Client: The target is UPF0291 protein B5F36_10735 from Eubacteriales, and the binder is an antibody Fv directed at a largely helical site.

Target sequence: MTEEKIRRISQLAQKSRTAAGLTEEEKAEQAALRREYIDAMKQSLKAQLDNTVVIDPDGKPRRLHPRS

Starting binder: VH: EVQLVQSGAEVKKPGSSVKVSCKASGGSFFPLMYSWVRQAPGQGLEWMGVILLIADRTDYAQKFQGRVTITADESTSTAYMELSSLRSEDTAVYYCARPASYGSPTILAYWGQGTLVTVSS VL: NFMLTQPHSVSESPGKTVTISCTRSSGSITGYFVQWYQQRPGSAPTTVIYRNSNRSSGVPDRFSGSIDSSSNSASLTISGLKTEDEADYYCQSFDIDTMRYVFGGGTKLTVL

Predicted structure:
């Protein structure tokens, strides 16, 4: 999720509080960007888990999740 | 630097509601998750719910569904937790907490000082 | 939904080593990161271990975290115990699919 998209969500949130509100196109854009934000967070966590190495009780490193 | 400052202690009667505030400073507010966690005297930590304002998303622990409302105000960088239909077993210290960054939501890195809510008749 | 189960209390002498377990009731312990928090009386919790085994800033290297897939558990190990380590310790996981934080029941560590 880029800084530009984060700024855009903020802009849409601000505009939604004005008397004019959002157009239907802007409402759809807001919903899509909000969904993308959640999906990006999930992808970041999955990537962190997939790249995690832990130390076994015997002192040897292993991947938390196997790769093939 | 990040600080979470909560509203002061409250004494409430059974059946009433309480609304605790958590003002954030020293960082981003809008893109971050803010959780509420309570702790009854001598008991463990109990997660109540979370708000993610940027996504207009709120999730509550099942135990509190229907009694808890978590809101936030970006203009004041303040999160709120309101608990209704109070009972004596709701007597607890209530904490707000947030992660270090939006990319690392798993860690409650920053905690408010806690707000004691006492429910007594 | 799942639970994280910790022993209610553990105790050990200064200079010794203690291990606090955190067992996940359903689903794999490896499917989510485990955090550990320390809480002293009258204070908010603080993070000591994050993402299974990483120490937070300022936490001594005598604190360590580990994962055991075979017992479906995480562990916090504190070696060289000091009286200042006496506190309550909580494990925690975050479920991204439901946006829920789950805490263990907590373990009171007594240093005799």
């Amino acid at each position: 999720m880029t800084e530009e998209k984060i700024r855009r969500i903020s802009q849409l949130a601000q505009k939604s509080r004005t008397a004019a509100g959002l157009t239907e196109e802007e409402k759809a854009e807001q919903a899509a960007l909000r969904r993308e934000y959640i999906d990006a967070m999930k992808q970041s966590l999955k990537a962190q888990l997939d790249n995690t190495v832990v130390i076994d009780p015997d002192g040897k490193p292993r991947r938390l999740h196997p790769r093939s | 630097e990040v600080q979470l400052v909560q509203s002061g202690a409250e004494v409430k009667k059974p059946g009433s509601s309480v609304k605790v505030s958590c003002k954030a400073s020293g960082g981003s507010f809008f893109p971050l998750m803010y959780s509420w966690v309570r702790q009854a005297p001598g008991q463990g930590l109990e997660w109540m719910g979370v708000i993610l304002l940027i996504a207009d998303r709120t999730d509550y622990a099942q135990k509190f569904q229907g009694r808890v409302t978590i809101t936030a105000d970006e203009s004041t960088s303040t999160a709120y937790m309101e608990l209704s239909s109070l009972r004596s077993e709701d007597t607890a210290v209530y904490y707000c907490a947030r992660p270090a960054s939006y990319g690392s939501p798993t860690i409650l890195a920053y905690w408010g000082q806690g707000t004691l809510v006492t429910v007594s008749s | 939904n799942f639970m994280l189960t910790q022993p209610h209390s553990v105790s050990e002498s200064p200079g010794k080593t203690v291990t606090i377990s955190c067992t996940r009731s359903s689903g794999s312990i490896t499917g989510y990161f485990v955090q550990w928090y320390q809480q002293r009386p009258g204070s908010a919790p603080t993070t000591v271990i994050y993402r299974n085994s990483n120490r937070s800033s300022g936490v001594p290297d005598r604190f360590s975290g580990s994962i055991d897939s075979s017992s479906n558990s995480a562990s916090l190990t504190i070696s060289g115990l000091k009286t200042e380590d006496e506190a309550d310790y909580y494990c925690q996981s975050f479920d991204i699919d439901t946006m829920r934080y789950v805490f263990g029941g907590g373990t009171k560590l007594t240093v005799l």

What does the site offer?

Consultant: The target's helices present hydrophobic Ile6, Ile9, Tyr37, Ile38, Met41, Leu45 and Leu49 alongside charged Glu3, Arg34 and Lys42. A strand around Ile55 and a loop around Leu64 extend the site. All structures and effects here come from computational assessment of the interface, with no experimental measurement. Binder residues are marked heavy or light, and numbering is sequential along each chain.

Client: Heavy Pro31 makes a backbone hydrogen bond to target Tyr37. What does P31I do?

Consultant: Predicted affinity is higher, and this variant becomes the parent sequence, on which further mutations are made. Heavy Ile31 keeps the bond, while light Ile67 loses contact with target Leu64. The contacts do not explain the gain, though replacing proline may let the loop settle more comfortably.

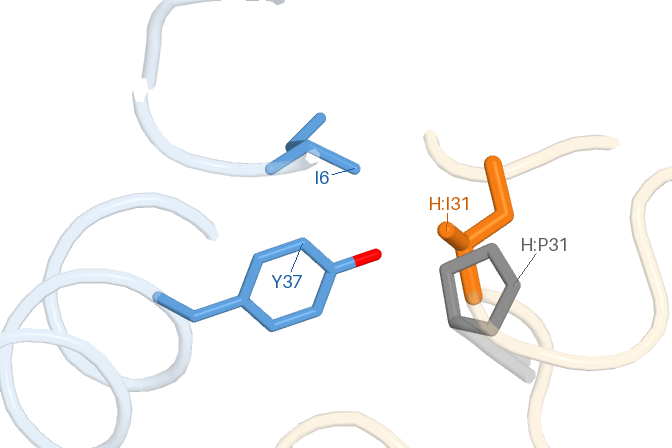
Heavy P31I beside target Ile6 and Tyr37, with the old side chain gray, the new one orange and target residues blue. Only one of the repeated predictions is pictured each time, with dashes for its possible hydrogen bonds; a bond that most other predictions lack is treated as absent in the text.

Client: And light T30G? The threonine rests against target Leu64, and its backbone bonds to His65.

Consultant: Predicted affinity is about the same, so the parent sequence stays. Glycine keeps the backbone bond and gives up the Leu64 contact, suggesting that the threonine side chain contributes little.

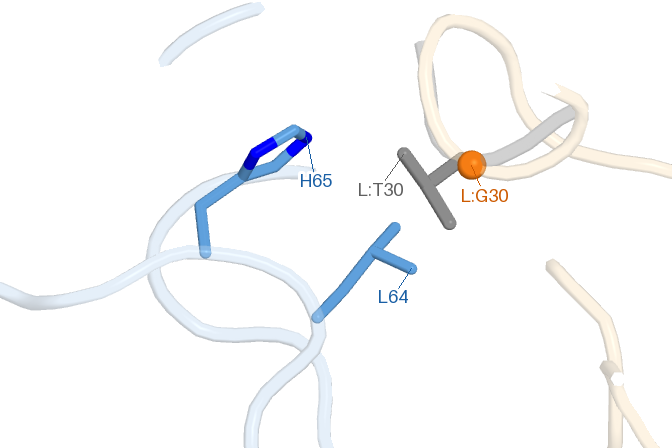
Light T30G with target Leu64 and His65.

Client: What about heavy A55F/T106E? The alanine touches target Ile38, and the threonine touches Leu45.

Consultant: The pair has much lower predicted affinity and is dropped. Phenylalanine reaches target Arg34, Tyr37 and Ile38, but heavy Leu52, Ile54 and Asp56 each lose a contact. The ring may crowd its neighbors, while glutamate puts a charge against hydrophobic target Leu45. Either could be responsible.

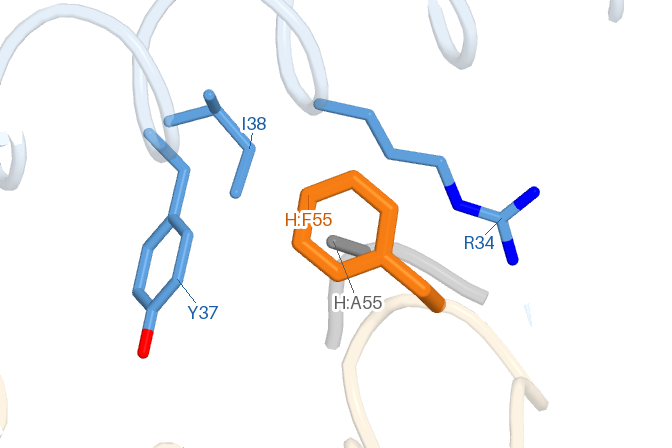
Heavy A55F with target Arg34, Tyr37 and Ile38.

Client: How does heavy F30Y/P105A with light G31Y fare?

Consultant: Heavy Phe30 lies against target Ile9 and Ser10, heavy Pro105 meets Met41, and light Gly31 only grazes Leu49 and His65. The variant leaves predicted affinity essentially unchanged and is not kept. Heavy Tyr30 retains only target Ser10, heavy Ala105 touches Leu45, and light Tyr31 stays peripheral. A new backbone bond from light Asp97 to target Lys42 may help offset lost packing.

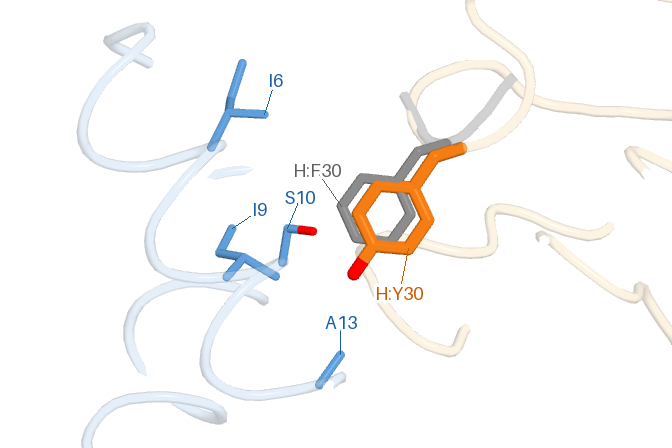
Heavy F30Y with target Ile6, Ile9, Ser10 and Ala13.

Client: Heavy Gly103 bonds through its backbone to target Gln48. What happens with G103S?

Consultant: There is no real change in predicted affinity, and glycine stays. Serine makes the same bond, as one might expect of an interaction that uses the main chain.

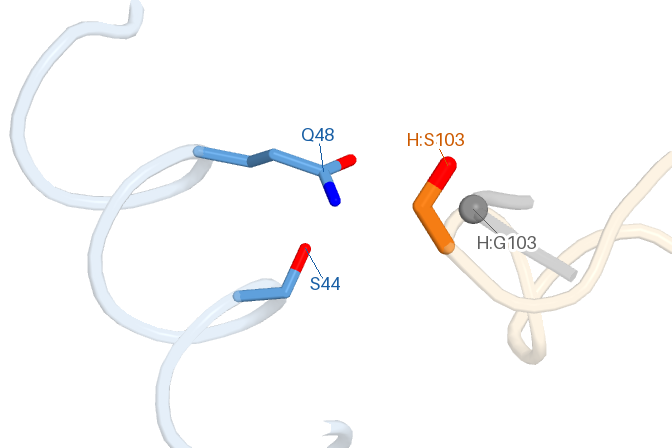
Heavy G103S with target Ser44 and Gln48.

Client: Consider heavy A55R/D56Y with light F33N. What do those positions touch, and what follows?

Consultant: Heavy Ala55 meets target Ile38, heavy Asp56 forms a salt bridge with Arg34, and light Phe33 covers Leu45, Gln48, Leu49 and Thr52. Predicted affinity is far lower, so the parent sequence stands. The variant cannot be placed reliably on the target, leaving its contacts unknown. Plausible costs include a missing aromatic surface and a more positive loop near target Arg34.

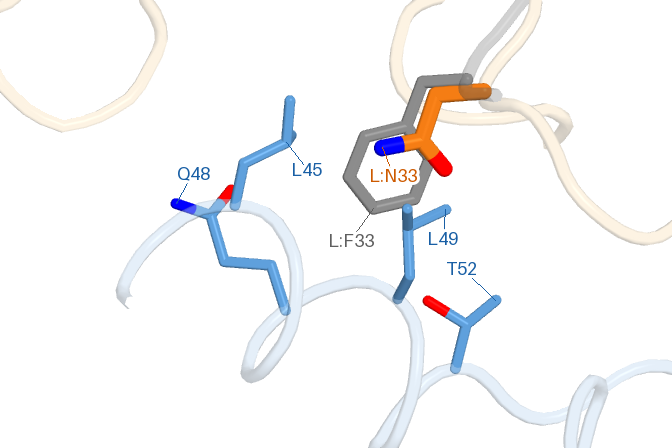
Light F33N, overlaid on the parent sequence's pose, with target Leu45, Gln48, Leu49 and Thr52.

Client: In heavy L53D/G103F, the leucine has no stable target contact, and the glycine has its backbone bond to target Gln48. What is the result?

Consultant: Predicted affinity holds level, and neither mutation is carried forward. Aspartate finds no steady partner, and phenylalanine preserves the bond. Together with the serine variant, this suggests that heavy position 103 accepts very different side chains.

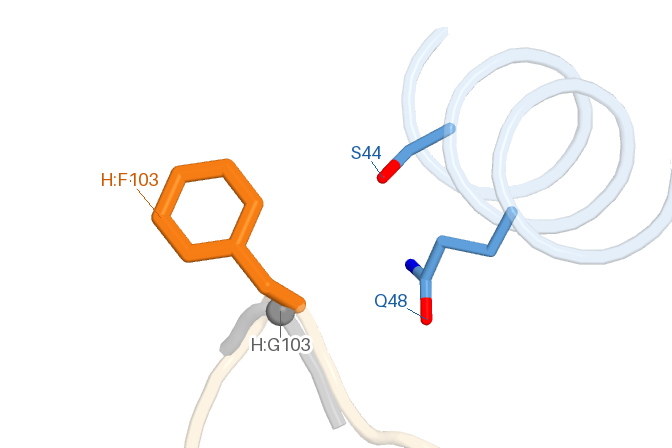
Heavy G103F with target Ser44 and Gln48.

Client: What about heavy F30L/I54D with light Y32F?

Consultant: Heavy Phe30 contacts target Ile9 and Ser10. Heavy Ile54 nestles among target Ile6, Ile9 and Tyr37, with a backbone bond to Arg34, while light Tyr32 brushes Leu49. This variant is set aside with much lower predicted affinity. Heavy Leu30 has no lasting contact, heavy Asp54 keeps only target Ile9 and the backbone bond, and light Phe32 remains marginal. The likely cost is thinner packing plus a charge in a hydrophobic patch.

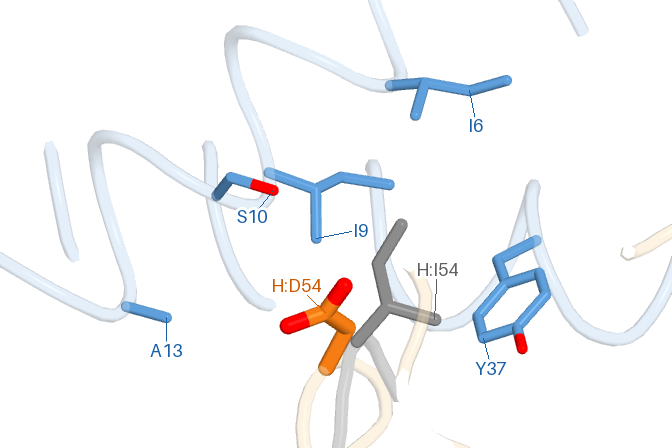
Heavy I54D with target Ile6, Ile9 and Tyr37.

Client: And heavy I54V/D56S/Y102D?

Consultant: The isoleucine occupies that same patch, the aspartate pairs with target Arg34, and the tyrosine touches Tyr37 and Met41, also bonding to the Met41 backbone. Predicted affinity comes out similar, so the parent sequence is retained. Valine still meets target Ile9 and Tyr37, serine touches Arg34 without a salt bridge, and heavy Asp102 disengages. Heavy Gly103 also loses its bond to target Gln48. Valine may preserve the packing that matters, but the contacts do not explain why so many losses are tolerated.

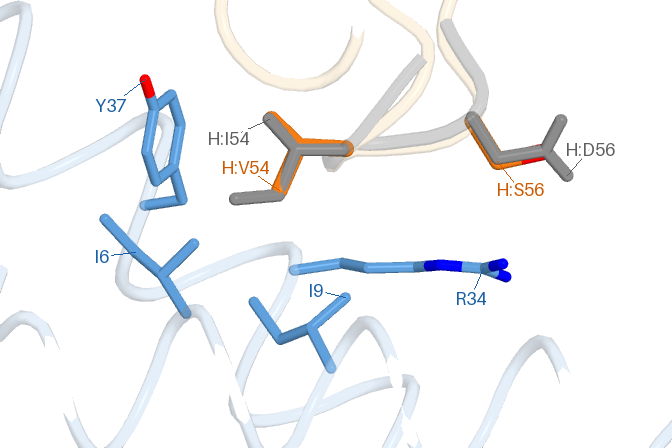
Heavy I54V/D56S with target Ile6, Ile9, Arg34 and Tyr37.

Client: Take heavy Y34H with light G31S/Y32D. Heavy Tyr34 has no consistent target contact, both light residues skim target Leu49, and the glycine also grazes His65. How does it compare?

Consultant: It has higher predicted affinity, and all three mutations enter the parent sequence. The new residues still make little or no contact. Elsewhere, light Met99 gains target Met41, while some interactions disappear, including the backbone bond from heavy Ile54 to target Arg34. An indirect effect on loop shape is possible, but no single mutation can be credited.

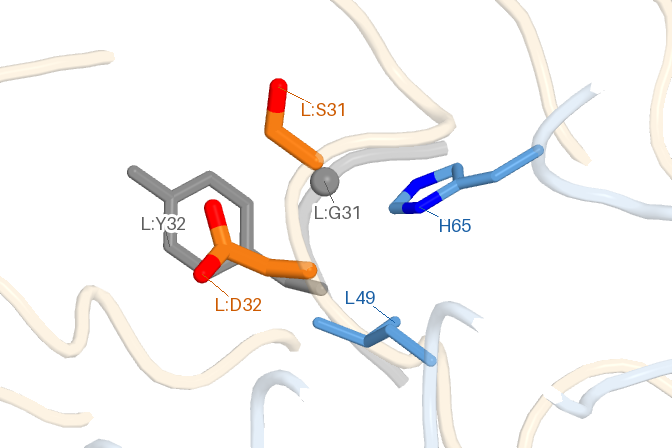
Light G31S/Y32D with target Leu49 and His65.

Client: Heavy Ile54 now touches target Ile6, Ile9 and Tyr37, and heavy Tyr102 touches Tyr37. What does I54F/Y102I give?

Consultant: Lower predicted affinity, so it is not adopted. Phenylalanine trades target Ile6 for Met1 and regains the backbone bond to Arg34, while heavy Ile102 keeps Tyr37. Light Asn52 loses target Val54. The larger ring may fit the patch less well, although the two mutations cannot be separated.

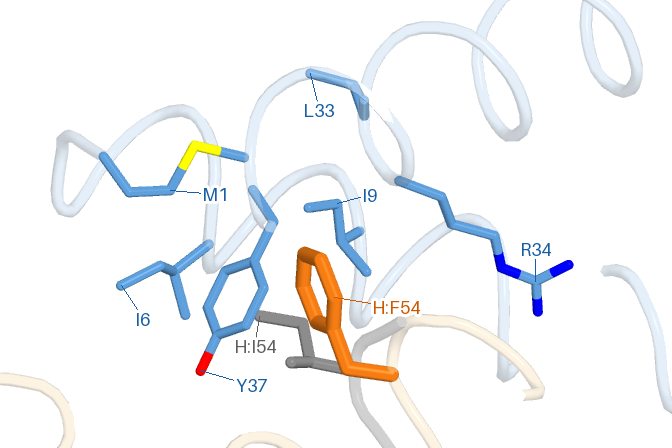
Heavy I54F with target Met1, Ile6, Ile9, Arg34 and Tyr37.

Client: How about heavy D56W with light T30F/D97Y?

Consultant: Heavy Asp56 has its salt bridge to target Arg34, light Thr30 contacts Leu64 and bonds to His65, and light Asp97 just reaches Lys42. With these mutations predicted affinity is lower, and the parent sequence stays. The aromatic replacements keep similar neighbors, but the salt bridge and His65 backbone bond are gone. The variant containing heavy D56S tolerates losing that bridge, so added bulk or the missing backbone bond seems a likelier cause.

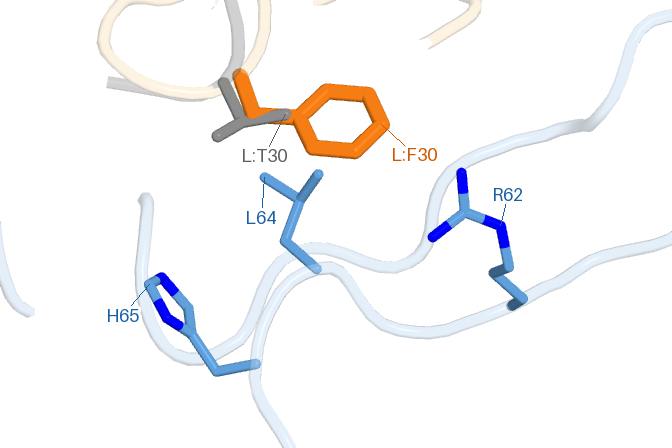
Light T30F with target Arg62, Leu64 and His65.

Client: Heavy Arg57 sits near target Lys42, and heavy Tyr102 leans on Tyr37. What comes of R57T/Y102R?

Consultant: Predicted affinity is higher, and both mutations join the parent sequence. Threonine makes no steady contact but removes a positive charge near target Lys42. Heavy Arg102 forms a salt bridge with target Glu3 and lies against Ile6 and Tyr37. Light Ser53, Ser66 and Ile67 also engage target Ile55, the last through a bond between backbones. Better charge matching is a reasonable inference, with either mutation or both contributing.

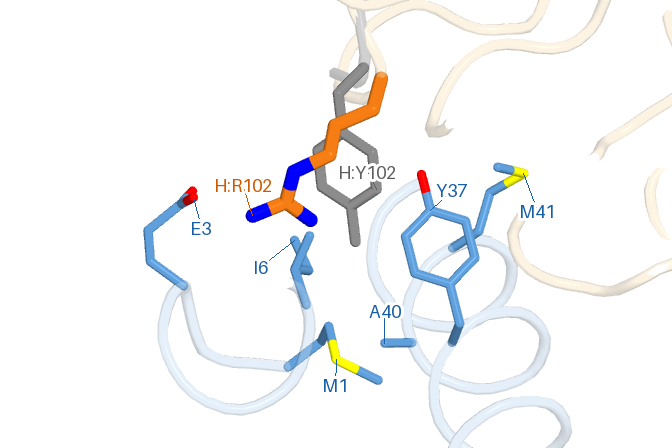
Heavy Y102R with target Glu3, Ile6 and Tyr37.

Client: What happens with heavy I54Q/D56W and light F33I?

Consultant: Heavy Ile54 covers target Ile6, Ile9 and Tyr37, heavy Asp56 pairs with Arg34, and light Phe33 spans Gln48, Leu49 and Thr52. Far lower predicted affinity rules this variant out. Glutamine hydrogen-bonds to target Tyr37 but loses Ile9, tryptophan forfeits the salt bridge, and light Ile33 reaches only Leu49. Heavy Phe30 also loses its packing. New hydrogen bonds apparently cannot make up for disrupted packing on both chains.

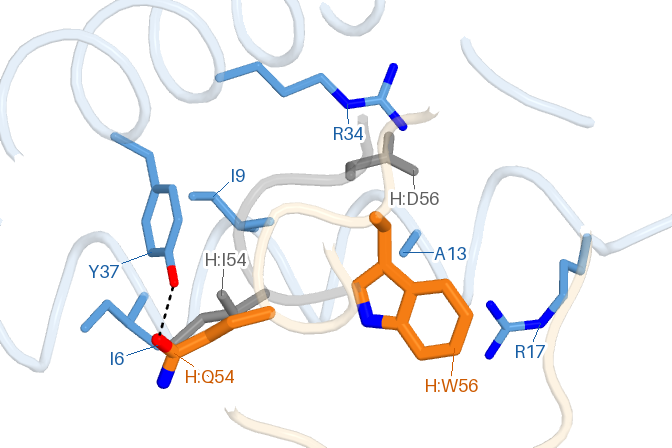
Heavy I54Q/D56W, with the earlier binder overlaid on the variant's pose, near target Ile6, Ile9, Ala13, Arg34 and Tyr37.

Client: Light Ser53 bonds to the backbone of target Ile55, and light Ile96 touches Lys42 and Leu45. What about S53L/I96W?

Consultant: This pair is lower in predicted affinity and is left behind. Leucine lacks a hydroxyl for that bond and merely brushes target Val53. Tryptophan keeps the isoleucine's partners, while light Thr30 loses its bond to target His65. The lost bonds may explain the decline, though tryptophan's size could contribute.

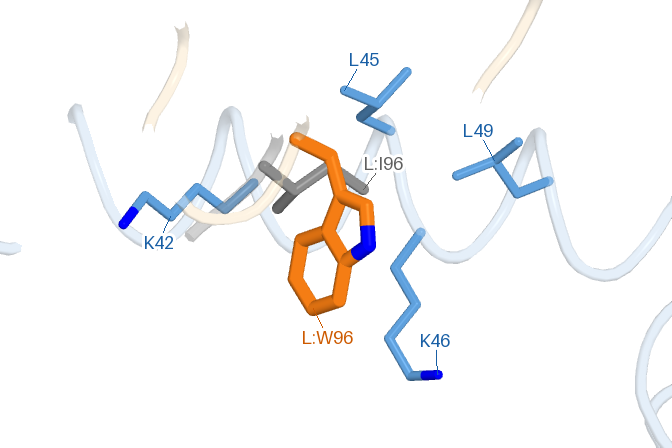
Light I96W with target Lys42, Leu45, Lys46 and Leu49.

Client: Light Asp97 now makes a backbone bond to target Lys42. What does D97W do?

Consultant: Predicted affinity hardly moves, so aspartate stays. Tryptophan preserves the bond, suggesting that the side chain matters little. Light Arg51 and Ser53 lose their bonds to target Gln48 and Ile55, so neither bond appears indispensable.

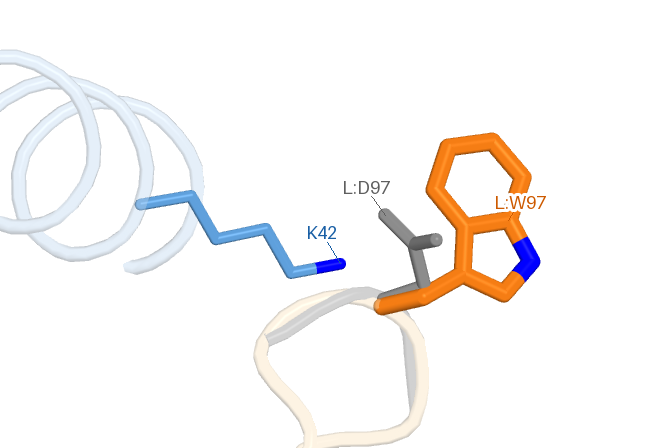
Light D97W with target Lys42.

Client: Which design comes out best overall?

Consultant: The one carrying heavy P31I/Y34H/R57T/Y102R and light G31S/Y32D. Its predicted affinity is much higher than the starting binder's, and its interface is modelled with confidence.

Final binder: VH: EVQLVQSGAEVKKPGSSVKVSCKASGGSFFILMHSWVRQAPGQGLEWMGVILLIADTTDYAQKFQGRVTITADESTSTAYMELSSLRSEDTAVYYCARPASRGSPTILAYWGQGTLVTVSS VL: NFMLTQPHSVSESPGKTVTISCTRSSGSITSDFVQWYQQRPGSAPTTVIYRNSNRSSGVPDRFSGSIDSSSNSASLTISGLKTEDEADYYCQSFDIDTMRYVFGGGTKLTVL

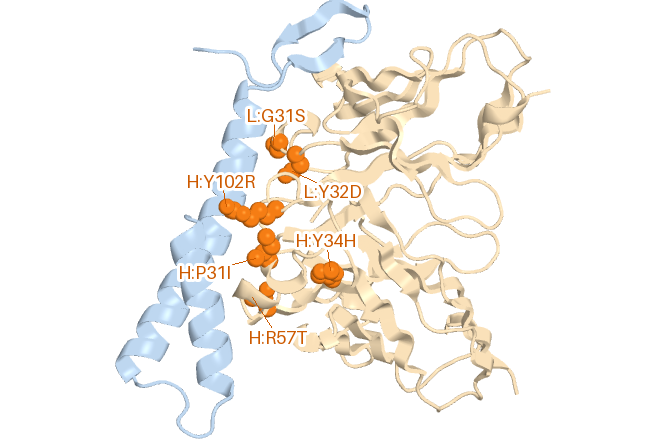
The whole final complex, with the target pale blue, the binder pale orange and side chains that differ from the start as orange spheres.

Client: What does this target want from a binder?

Consultant: The predictions favor well-fitted hydrophobic side chains across its helices. Heavy Phe30 covers target Ile9, Ser10 and Ala13, and heavy Ile54 meets Ile6, Ile9 and Tyr37; tyrosine and valine, respectively, appear tolerable there. Small heavy Ala55 sits against target Ile38, aromatic light Phe33 spans Gln48, Leu49 and Thr52, and heavy Thr106 and light Ile96 flank Leu45.

Around that core, they favor arginine at heavy 102 near target Glu3, together with a neutral residue at heavy 57 near Lys42. Heavy 103 and light 97 bond through their backbones and accept other side chains without evident gain.

Variants with lower predicted affinity suggest avoiding polar or aromatic residues at heavy 54, bulk at heavy 55 and 56, charge against target Leu45, and loss of the light Phe33 ring. Those cautions all come from combined mutations, so each one's individual cost remains uncertain.